# Recognition of a CheD Surface by a Helical Minibinder

The target is the probable chemoreceptor glutamine deamidase CheD from Cytophagales, an enzyme family that modifies bacterial chemotaxis receptors. The binder covers a surface built mostly of loops, with a few strand and helix residues, where greasy and aromatic side chains lie among scattered charges. Everything below, structures and binding effects alike, is computed; none of it is measured.

Target sequence: MKRVILNIGDAHAVEGAATFTCFGLGSCIGLFLQDRTLDLSGGAHIMLPEDTTSSHACAGKYYNVRGAIDHLLKQFARKGSSLKSIRAKITGGANVIQSMYNVGSLNAESTLHHLTRRGVYIAATDVGGFESRTVNFNTHTGGLNITNPGRPGERTI

Starting binder, the first parent sequence: GKERKKELKELKKLYEEQLEENKEEIIKKKEEIFKVSGITKKEADEHPGLVLQVVMQLVQHFIADNMTEEQIEKYFKMSLKEQIEYIKKNR

Modelled complex:
């Protein structure tokens, strides 16, 4: 099974079986899309909320919510995907440093808002809190595995 | 809890030290991200909390850039205390 490491600003779509990994999601969002009818999956590691200006495809990086989501949906459309067949799982958006300016919450809210605006079904969320997350999305099972620093065990959504 | 808050405060202090030691590289990366994202200087100035959290995320990933993939997997599973000790050992 192919492993795709999503660094900050990465947004990639793949056909077939793969595992998408985001290490150390603090305030950043891990976004995972899947169209099971086409065996098509996508993932993004998003740093910035939607209320910034429009993102651009400069150097193939998509740091804000709008840019990352729009890029992935464009890739899905190019492969013949219909919005009705796409489901999303979202995680991250923690306030790890416990700043009064909670960027993690802004990122999570922006992601949910833009997915809703685009008409994308949201199958699962695990956002907020104060703990960073390391996550693995298995495209074969559709499971999003989440671990936190120093905690034994894991959960899948 | 109070123990977790203390550990987070210490980790934040270490991140601030790493930022100061690598200021030019981290600020350059932030500027690249803002440029690609279309965030103007005016928008950044209006949201200093956003800039702070972006910079702190960049420091975390800067620390990880010096690790192998195996080390990264181990590091992010470590407790906060273990992460603090790891950073101090490998500065």
């Amino acid at each position: 099974m192919k492993r795709v490491i999503l660094n900050i600003g990465d947004a990639h779509a793949v056909e077939g079986a793969a595992t998408f990994t985001c290490f150390g999601l603090g305030s950043c969002i891990g976004l995972f899309l899947q169209d099971r009818t086409l065996d098509l999956s996508g993932g993004a590691h998003i740093m910035l909320p939607e209320d910034t200006t429009s993102s651009h495809a400069c150097a193939g990086k998509y740091y804000n919510v709008r840019g990352a989501i729009d890029h992935l949906l464009k890739q899905f459309a190019r492969k013949g995907s219909s919005l009705k067949s796409i489901r999303a799982k979202i995680t991250g958006g923690a306030n790890v440093i416990q700043s009064m300016y909670n960027v993690g919450s802004l990122n999570a809210e922006s992601t949910l808002h833009h997915l809703t605006r685009r008409g994308v079904y949201i199958a699962a969320t695990d956002v907020g809190g104060f703990e960073s997350r390391t996550v693995n999305f298995n495209t074969h099972t559709g499971g999003l595995n989440i671990t936190n620093p120093g905690r034994p065990g894991e959960r899948t959504i | 809890g109070k123990e977790r808050k203390k550990e987070l405060k210490e980790l934040k202090k270490l991140y601030e030290e790493q930022l100061e030691e690598n200021k030019e590289e981290i600020i350059k990366k932030k500027e690249e991200i803002f440029k690609v994202s279309g965030i103007t200087k005016k928008e950044a100035d209006e949201h200093p909390g956003l800039v702070l959290q972006v910079v702190m995320q960049l420091v975390q990933h800067f620390i990880a850039d010096n690790m192998t993939e195996e080390q990264i997997e181990k590091y992010f599973k470590m407790s906060l205390k273990e992460q603090i000790e790891y950073i101090k050992k490998n500065r």

On the target, F23, M47, L48, Y63, Y101 and V103 offer nonpolar contact, while R3 and E131 carry opposite charges. The 91-residue binder meets them with helices 1, 3 and 4. Its L50 and L58 cover nonpolar residues, its R4 pairs with E131, and its E69 and E73 pair with R3.

Mutant 1. L50N/L58F/Q60M changes three residues of binder helix 3. In the parent sequence, L50 packs against target L48, Y101 and V103, L58 against M47, and the side chain of Q60 hydrogen-bonds to the backbone of G24. Computationally, the binder carrying L50N/L58F/Q60M binds far less favorably than the parent sequence, which is kept. The model yields no trustworthy pose, so new contacts cannot be read. One plausible factor is the polar amide of N50 replacing a nonpolar side chain in a nonpolar patch.

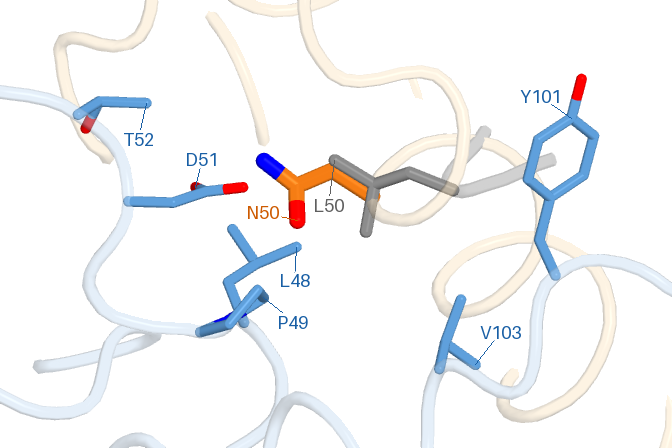
Close-up of L50N, with the old side chain in gray, the new one in orange and target residues, including L48, Y101 and V103, in blue. Each close-up shows one of several predicted models, with close polar atoms joined by dashes; the text counts only contacts that most of the models share.

Mutant 2. K5Q/L8V/I33L/L58G spans helices 1 and 3. K5 and L8 lie only at the fringe of the interface, near target V96 and Q98; I33 packs on M47 and Y63, and L58 on M47. As assessed by prediction, this mutant falls far short of the parent sequence, which remains in place. Again no reliable pose emerges. L58G removes a whole nonpolar side chain next to M47, which may contribute, but the four mutations cannot be separated.

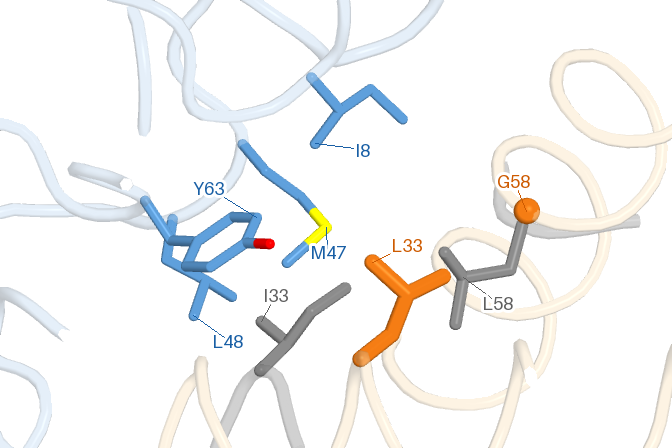
Close-up of I33L and L58G, with target residues M47 and Y63 among those drawn.

Mutant 3. S79P alters the loop after helix 4, where S79 makes only slight contact with target P149 and G150. S79P is likely, relative to the parent sequence, close to neutral for predicted binding, and it is not carried forward. P79 now packs on G150, and R4, far away in sequence, gains contact with target R151. The added nonpolar contact is probably too small to matter much.

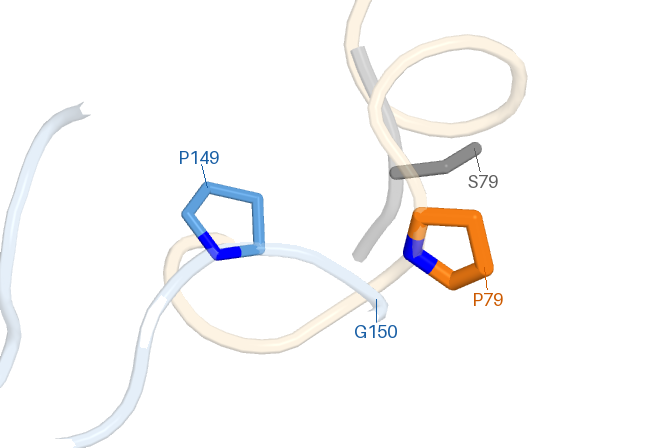
Close-up of S79P beside target residues P149 and G150.

Mutant 4. E73D shortens an acidic side chain in helix 4. E73 forms a salt bridge with target R3 and packs on F23. Computationally, the binder carrying E73D binds less favorably than the parent sequence, which stays. D73 retains both contacts, and R4 gains one with target R151, but the backbone hydrogen bond between K77 and target G150 disappears. The shorter acid may hold R3 less comfortably, though the contacts do not prove it.

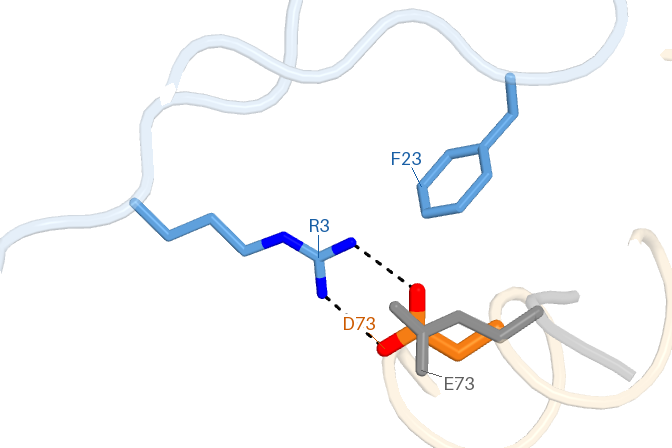
Close-up of E73D with target residues R3 and F23.

Mutant 5. L50I exchanges one branched nonpolar residue for another at the helix 3 position that packs on target L48, Y101 and V103. As assessed by prediction, the mutant performs much like the parent sequence, which is retained. I50 packs on P49 and V103 instead. Elsewhere, R4 loses its salt bridge with E131, Q53 its hydrogen bond to the backbone of Y101, and L58 its contact with M47. Similar size and polarity probably explain the tolerance at position 50.

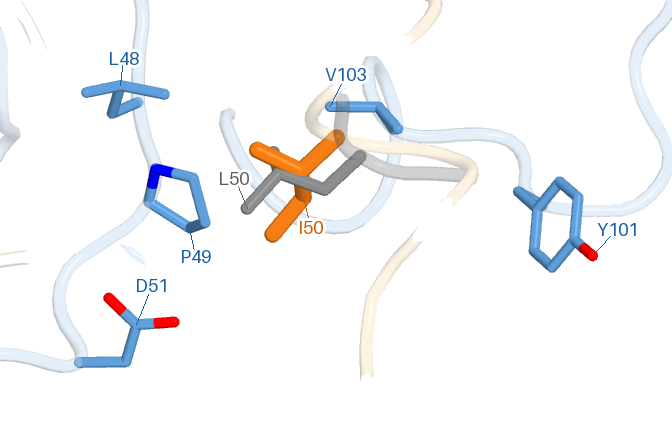
Close-up of L50I near target residues P49, Y101 and V103.

Mutant 6. S37D/I39M/V54I/I72W touches three regions. S37 hydrogen-bonds through its own backbone to target T53; I39 packs on L48 and T52, V54 on M47, and I72 on F23. S37D/I39M/V54I/I72W is likely, relative to the parent sequence, strongly detrimental to predicted binding, so none of it is kept. Without a dependable pose, the loss cannot be assigned to any one mutation or contact.

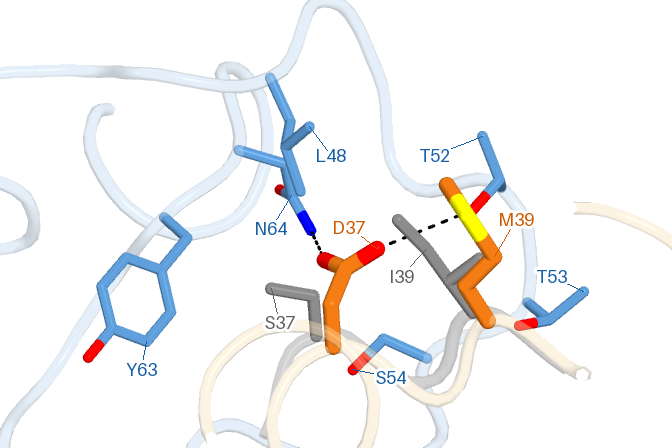
Close-up of S37D and I39M, with target residues L48, T52 and T53 among those drawn.

Mutant 7. R4K/L8F/V54A affects helices 1 and 3. The side chain of R4 hydrogen-bonds to the backbone of target F130 and forms a salt bridge with E131; L8 grazes V96 and Q98; V54 packs on M47. Computationally, the binder carrying R4K/L8F/V54A binds far less favorably than the parent sequence, which stands. K4 keeps the salt bridge but not the bond to F130, F8 still only grazes its neighbors, and A54 still reaches M47. Q53 also loses its bond to the backbone of Y101. Lysine preserves the charge of arginine but perhaps not its full hydrogen bonding.

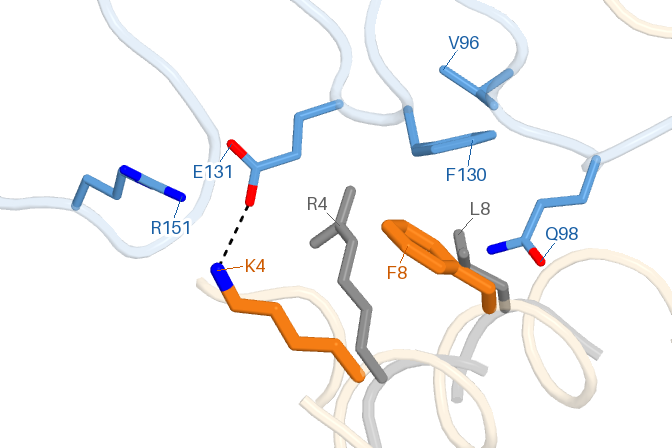
Close-up of R4K and L8F, with target residues V96, Q98, F130 and E131 among those drawn.

Mutant 8. L8T/I39N/G49V combines a fringe position in helix 1, a loop residue that packs on target L48 and T52, and a helix 3 glycine lying close to Y101 and V103. As assessed by prediction, this mutant underperforms the parent sequence, which is unchanged. T8 still makes slight contact with V96. N39 gives up its packing for a backbone hydrogen bond to D51, while V49 packs on I97, S99 and Y101. R4 gains contact with F130, but Q53 loses its bond to the Y101 backbone. Replacing nonpolar I39 with a polar residue may outweigh the gains.

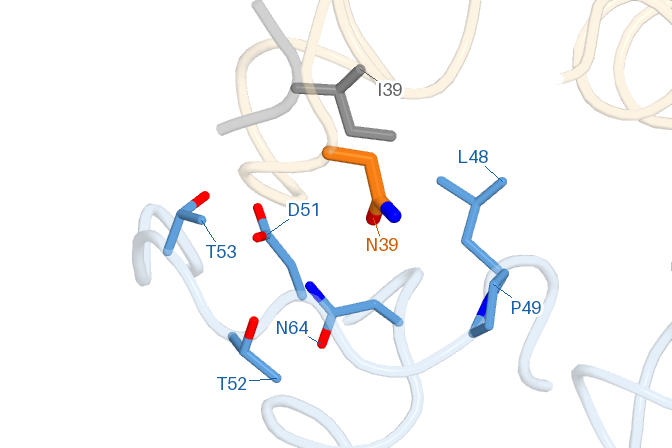
Close-up of I39N, with target residues L48, D51 and T52 among those drawn.

Mutant 9. Q57N/E69L/E73D joins helices 3 and 4. Q57 packs on target C28 and M47, E69 forms a salt bridge with R3, and E73 both pairs with R3 and packs on F23. Q57N/E69L/E73D is likely, relative to the parent sequence, beneficial for predicted binding, and all three mutations enter the new parent sequence. N57 packs on I8 and M47 and hydrogen-bonds to S27; L69 packs on I5 and F23; D73 keeps both contacts of E73. Q53 loses its bond to the Y101 backbone and L58 its contact with M47. A nonpolar residue at 69 probably suits I5 and F23, but the trio shares the credit, and E73D alone was unfavorable in the earlier background.

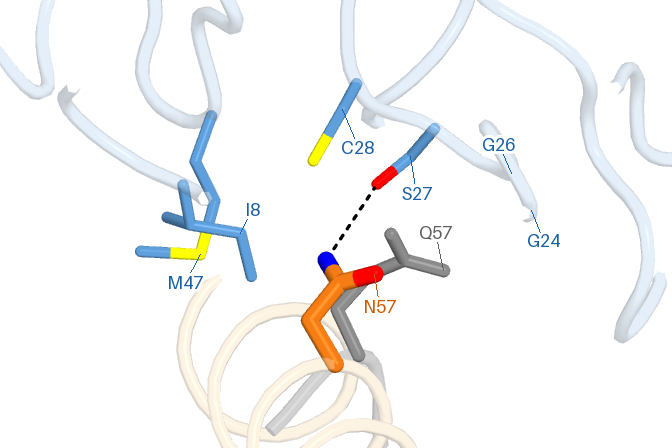
Close-up of Q57N, with target residues I8, S27, C28 and M47 among those drawn.

Mutant 10. R4E reverses the charge of the helix 1 residue whose side chain hydrogen-bonds to the backbone of target F130. Computationally, the binder carrying R4E binds far less favorably than the parent sequence, which is kept. E4 now sits close to target E131, and two negative charges probably repel each other.

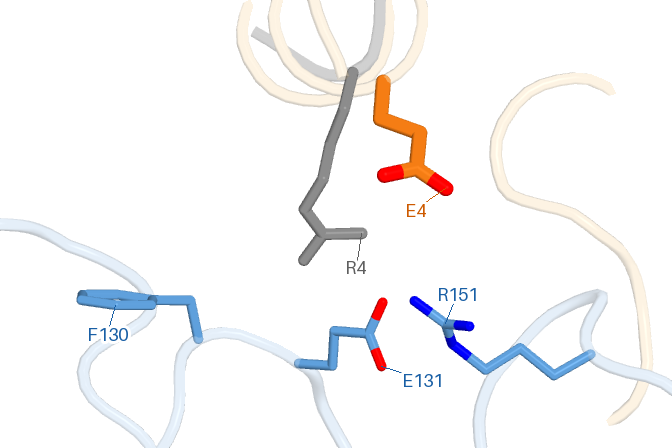
Close-up of R4E with target residues F130, E131 and R151.

Mutant 11. N57W places a large aromatic residue where N57 packs on target I8 and M47 and hydrogen-bonds to S27. As assessed by prediction, the mutant falls far below the parent sequence, which remains. W57 still bonds to S27 and packs on C28 and M47, but contact with I8 goes, as does the hydrogen bond between Q53 and S27. Tryptophan is probably too bulky for this spot.

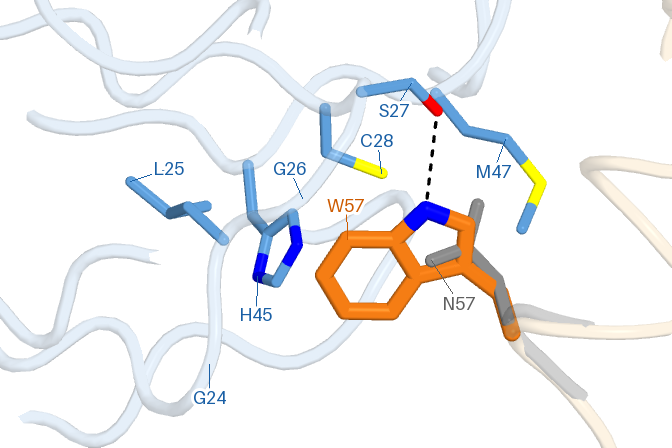
Close-up of N57W, with target residues S27, C28 and M47 among those drawn.

Mutant 12. I72K exchanges a nonpolar residue of helix 4, packed on target F23, for a long charged one. I72K is likely, relative to the parent sequence, beneficial for predicted binding, and K72 joins the parent sequence. It still packs on F23, so the contacts alone do not explain the gain. Perhaps the carbon chain of lysine covers the ring while its charge stays in water.

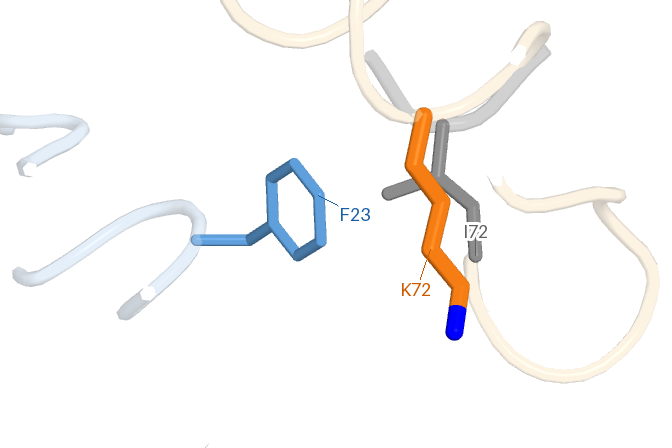
Close-up of I72K beside target residue F23.

Mutant 13. I33M/G38V/E43D/L69M is spread widely. I33 packs on target M47 and Y63, G38 and E43 graze the loop around T52, and L69 packs on R3, I5 and F23. Computationally, the binder carrying I33M/G38V/E43D/L69M binds far less favorably than the parent sequence, which is unchanged. M33 and M69 keep their partners, V38 packs on S54, D43 loses its slight contact, and H61 gains I8. These contacts do not account for so large a drop.

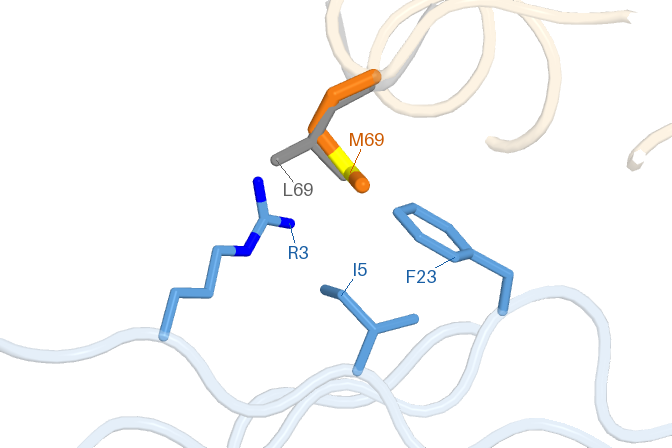
Close-up of L69M with target residues R3, I5 and F23.

Mutant 14. L8F/L50T/K72H changes the fringe residue L8, L50 with its packing on target Y101 and V103, and K72 with its packing on F23. As assessed by prediction, this mutant performs far worse than the parent sequence, which stays. No credible pose is available. The smaller, more polar T50 may fill the nonpolar patch poorly, but the other two mutations could matter as well.

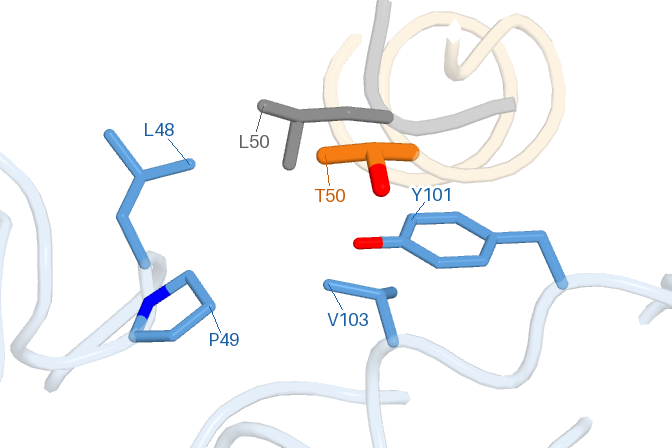
Close-up of L50T, with target residues L48, Y101 and V103 among those drawn.

Mutant 15. S37A/G38I/L69I alters the end of helix 1, the loop after it, and helix 4. S37 and G38 lie lightly against target residues such as T52 and S54; L69 packs on R3, I5 and F23. S37A/G38I/L69I is likely, relative to the parent sequence, detrimental to predicted binding, and is dropped. A37 keeps only slight contact with L48, I38 packs on H56, and I69 retains just I5. The reduced nonpolar contact at 69 is a possible cause, not an isolated one.

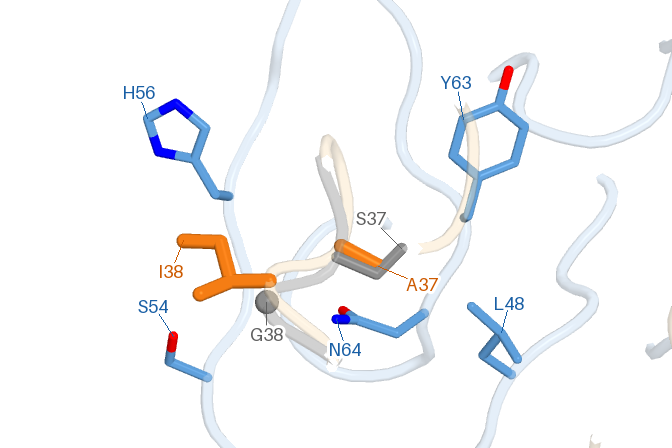
Close-up of S37A and G38I, with target residues L48, S54 and H56 among those drawn.

Mutant 16. A64M enlarges a helix 3 residue that has no steady contact with the target. Computationally, the binder carrying A64M binds about as well as the parent sequence, which is retained. M64 packs on target F23, a ring the binder already covers, so the extra contact may add little.

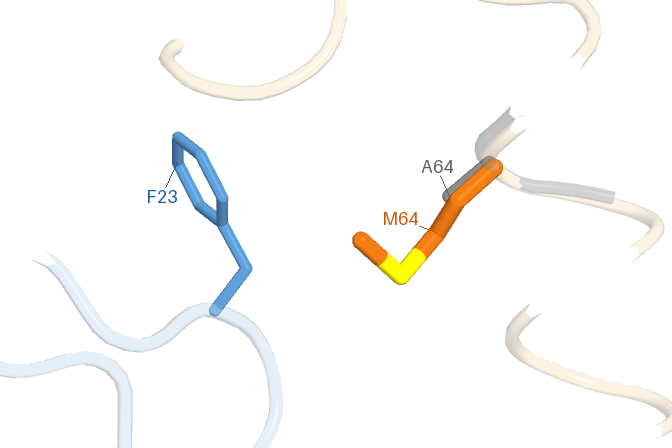
Close-up of A64M beside target residue F23.

Mutant 17. Q18I/I27L/Q53D/S79P includes two helix 1 residues, Q18 and I27, that do not steadily touch the target. Q53 hydrogen-bonds to target S27 and packs on I97 and V103, while S79 grazes P149 and G150. As assessed by prediction, the mutant outperforms the parent sequence, and all four mutations are carried forward. I18 and L27 remain away from the target. D53 keeps S27 and V103 but not I97, P79 packs on G150, L58 regains M47, and H61 reaches I8. The cause is not isolated; S79P alone was nearly neutral in the starting background.

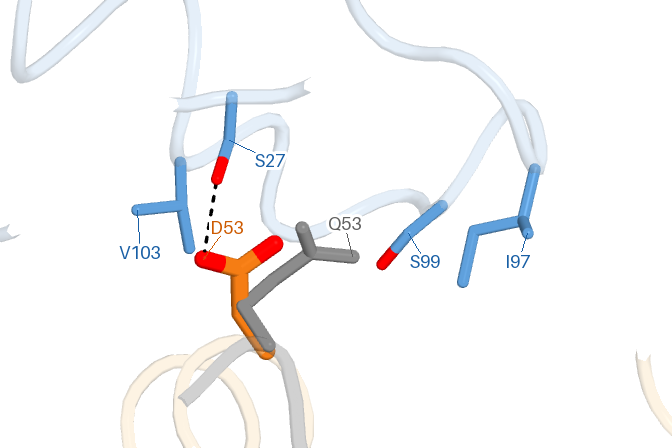
Close-up of Q53D with target residues S27, I97, S99 and V103.

This last mutant is the best design overall, and it is predicted to bind far better than the starting binder.

Final binder: GKERKKELKELKKLYEEILEENKEEILKKKEEIFKVSGITKKEADEHPGLVLDVVMNLVQHFIADNMTLEQKDKYFKMPLKEQIEYIKKNR

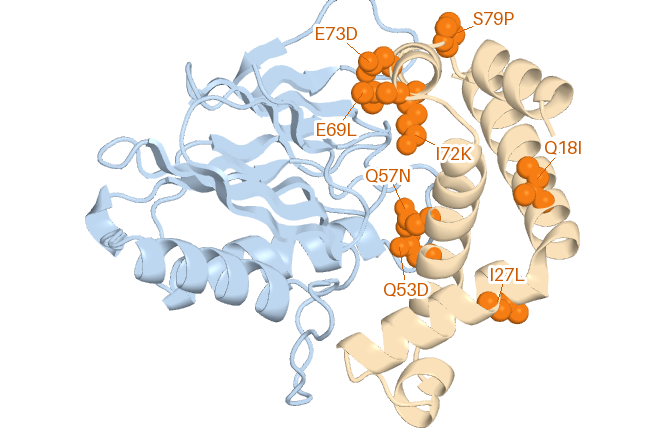
The whole final complex, with the target in pale blue, the binder in pale orange, and the side chains that differ from the start as orange spheres.

For this target, the predictions favor a binder that matches nonpolar patches and places charge selectively. Position 50 wants a nonpolar side chain against L48 and V103: leucine and isoleucine perform alike, while asparagine and threonine appear only in unfavorable combinations. Leucine at 58 and isoleucine at 33 serve M47, though their replacements were never tested alone. Position 57 favors a compact polar residue near S27, and tryptophan there is best avoided. Position 4 favors arginine beside F130 and E131; a negative charge is strongly disfavored, and lysine is doubtful.

On helix 4, leucine at 69 suits I5 and F23, lysine at 72 is favored over isoleucine beside F23, and an acid at 73 answers R3. Whether aspartate improves on glutamate at 73 in the final background remains open. Position 53 accepts aspartate near S27, and position 79 accepts proline near G150, but neither has been shown to improve binding by itself. A further caution is that added contact is no guarantee of a gain, as A64M shows, and that preserved contacts can accompany a large predicted loss.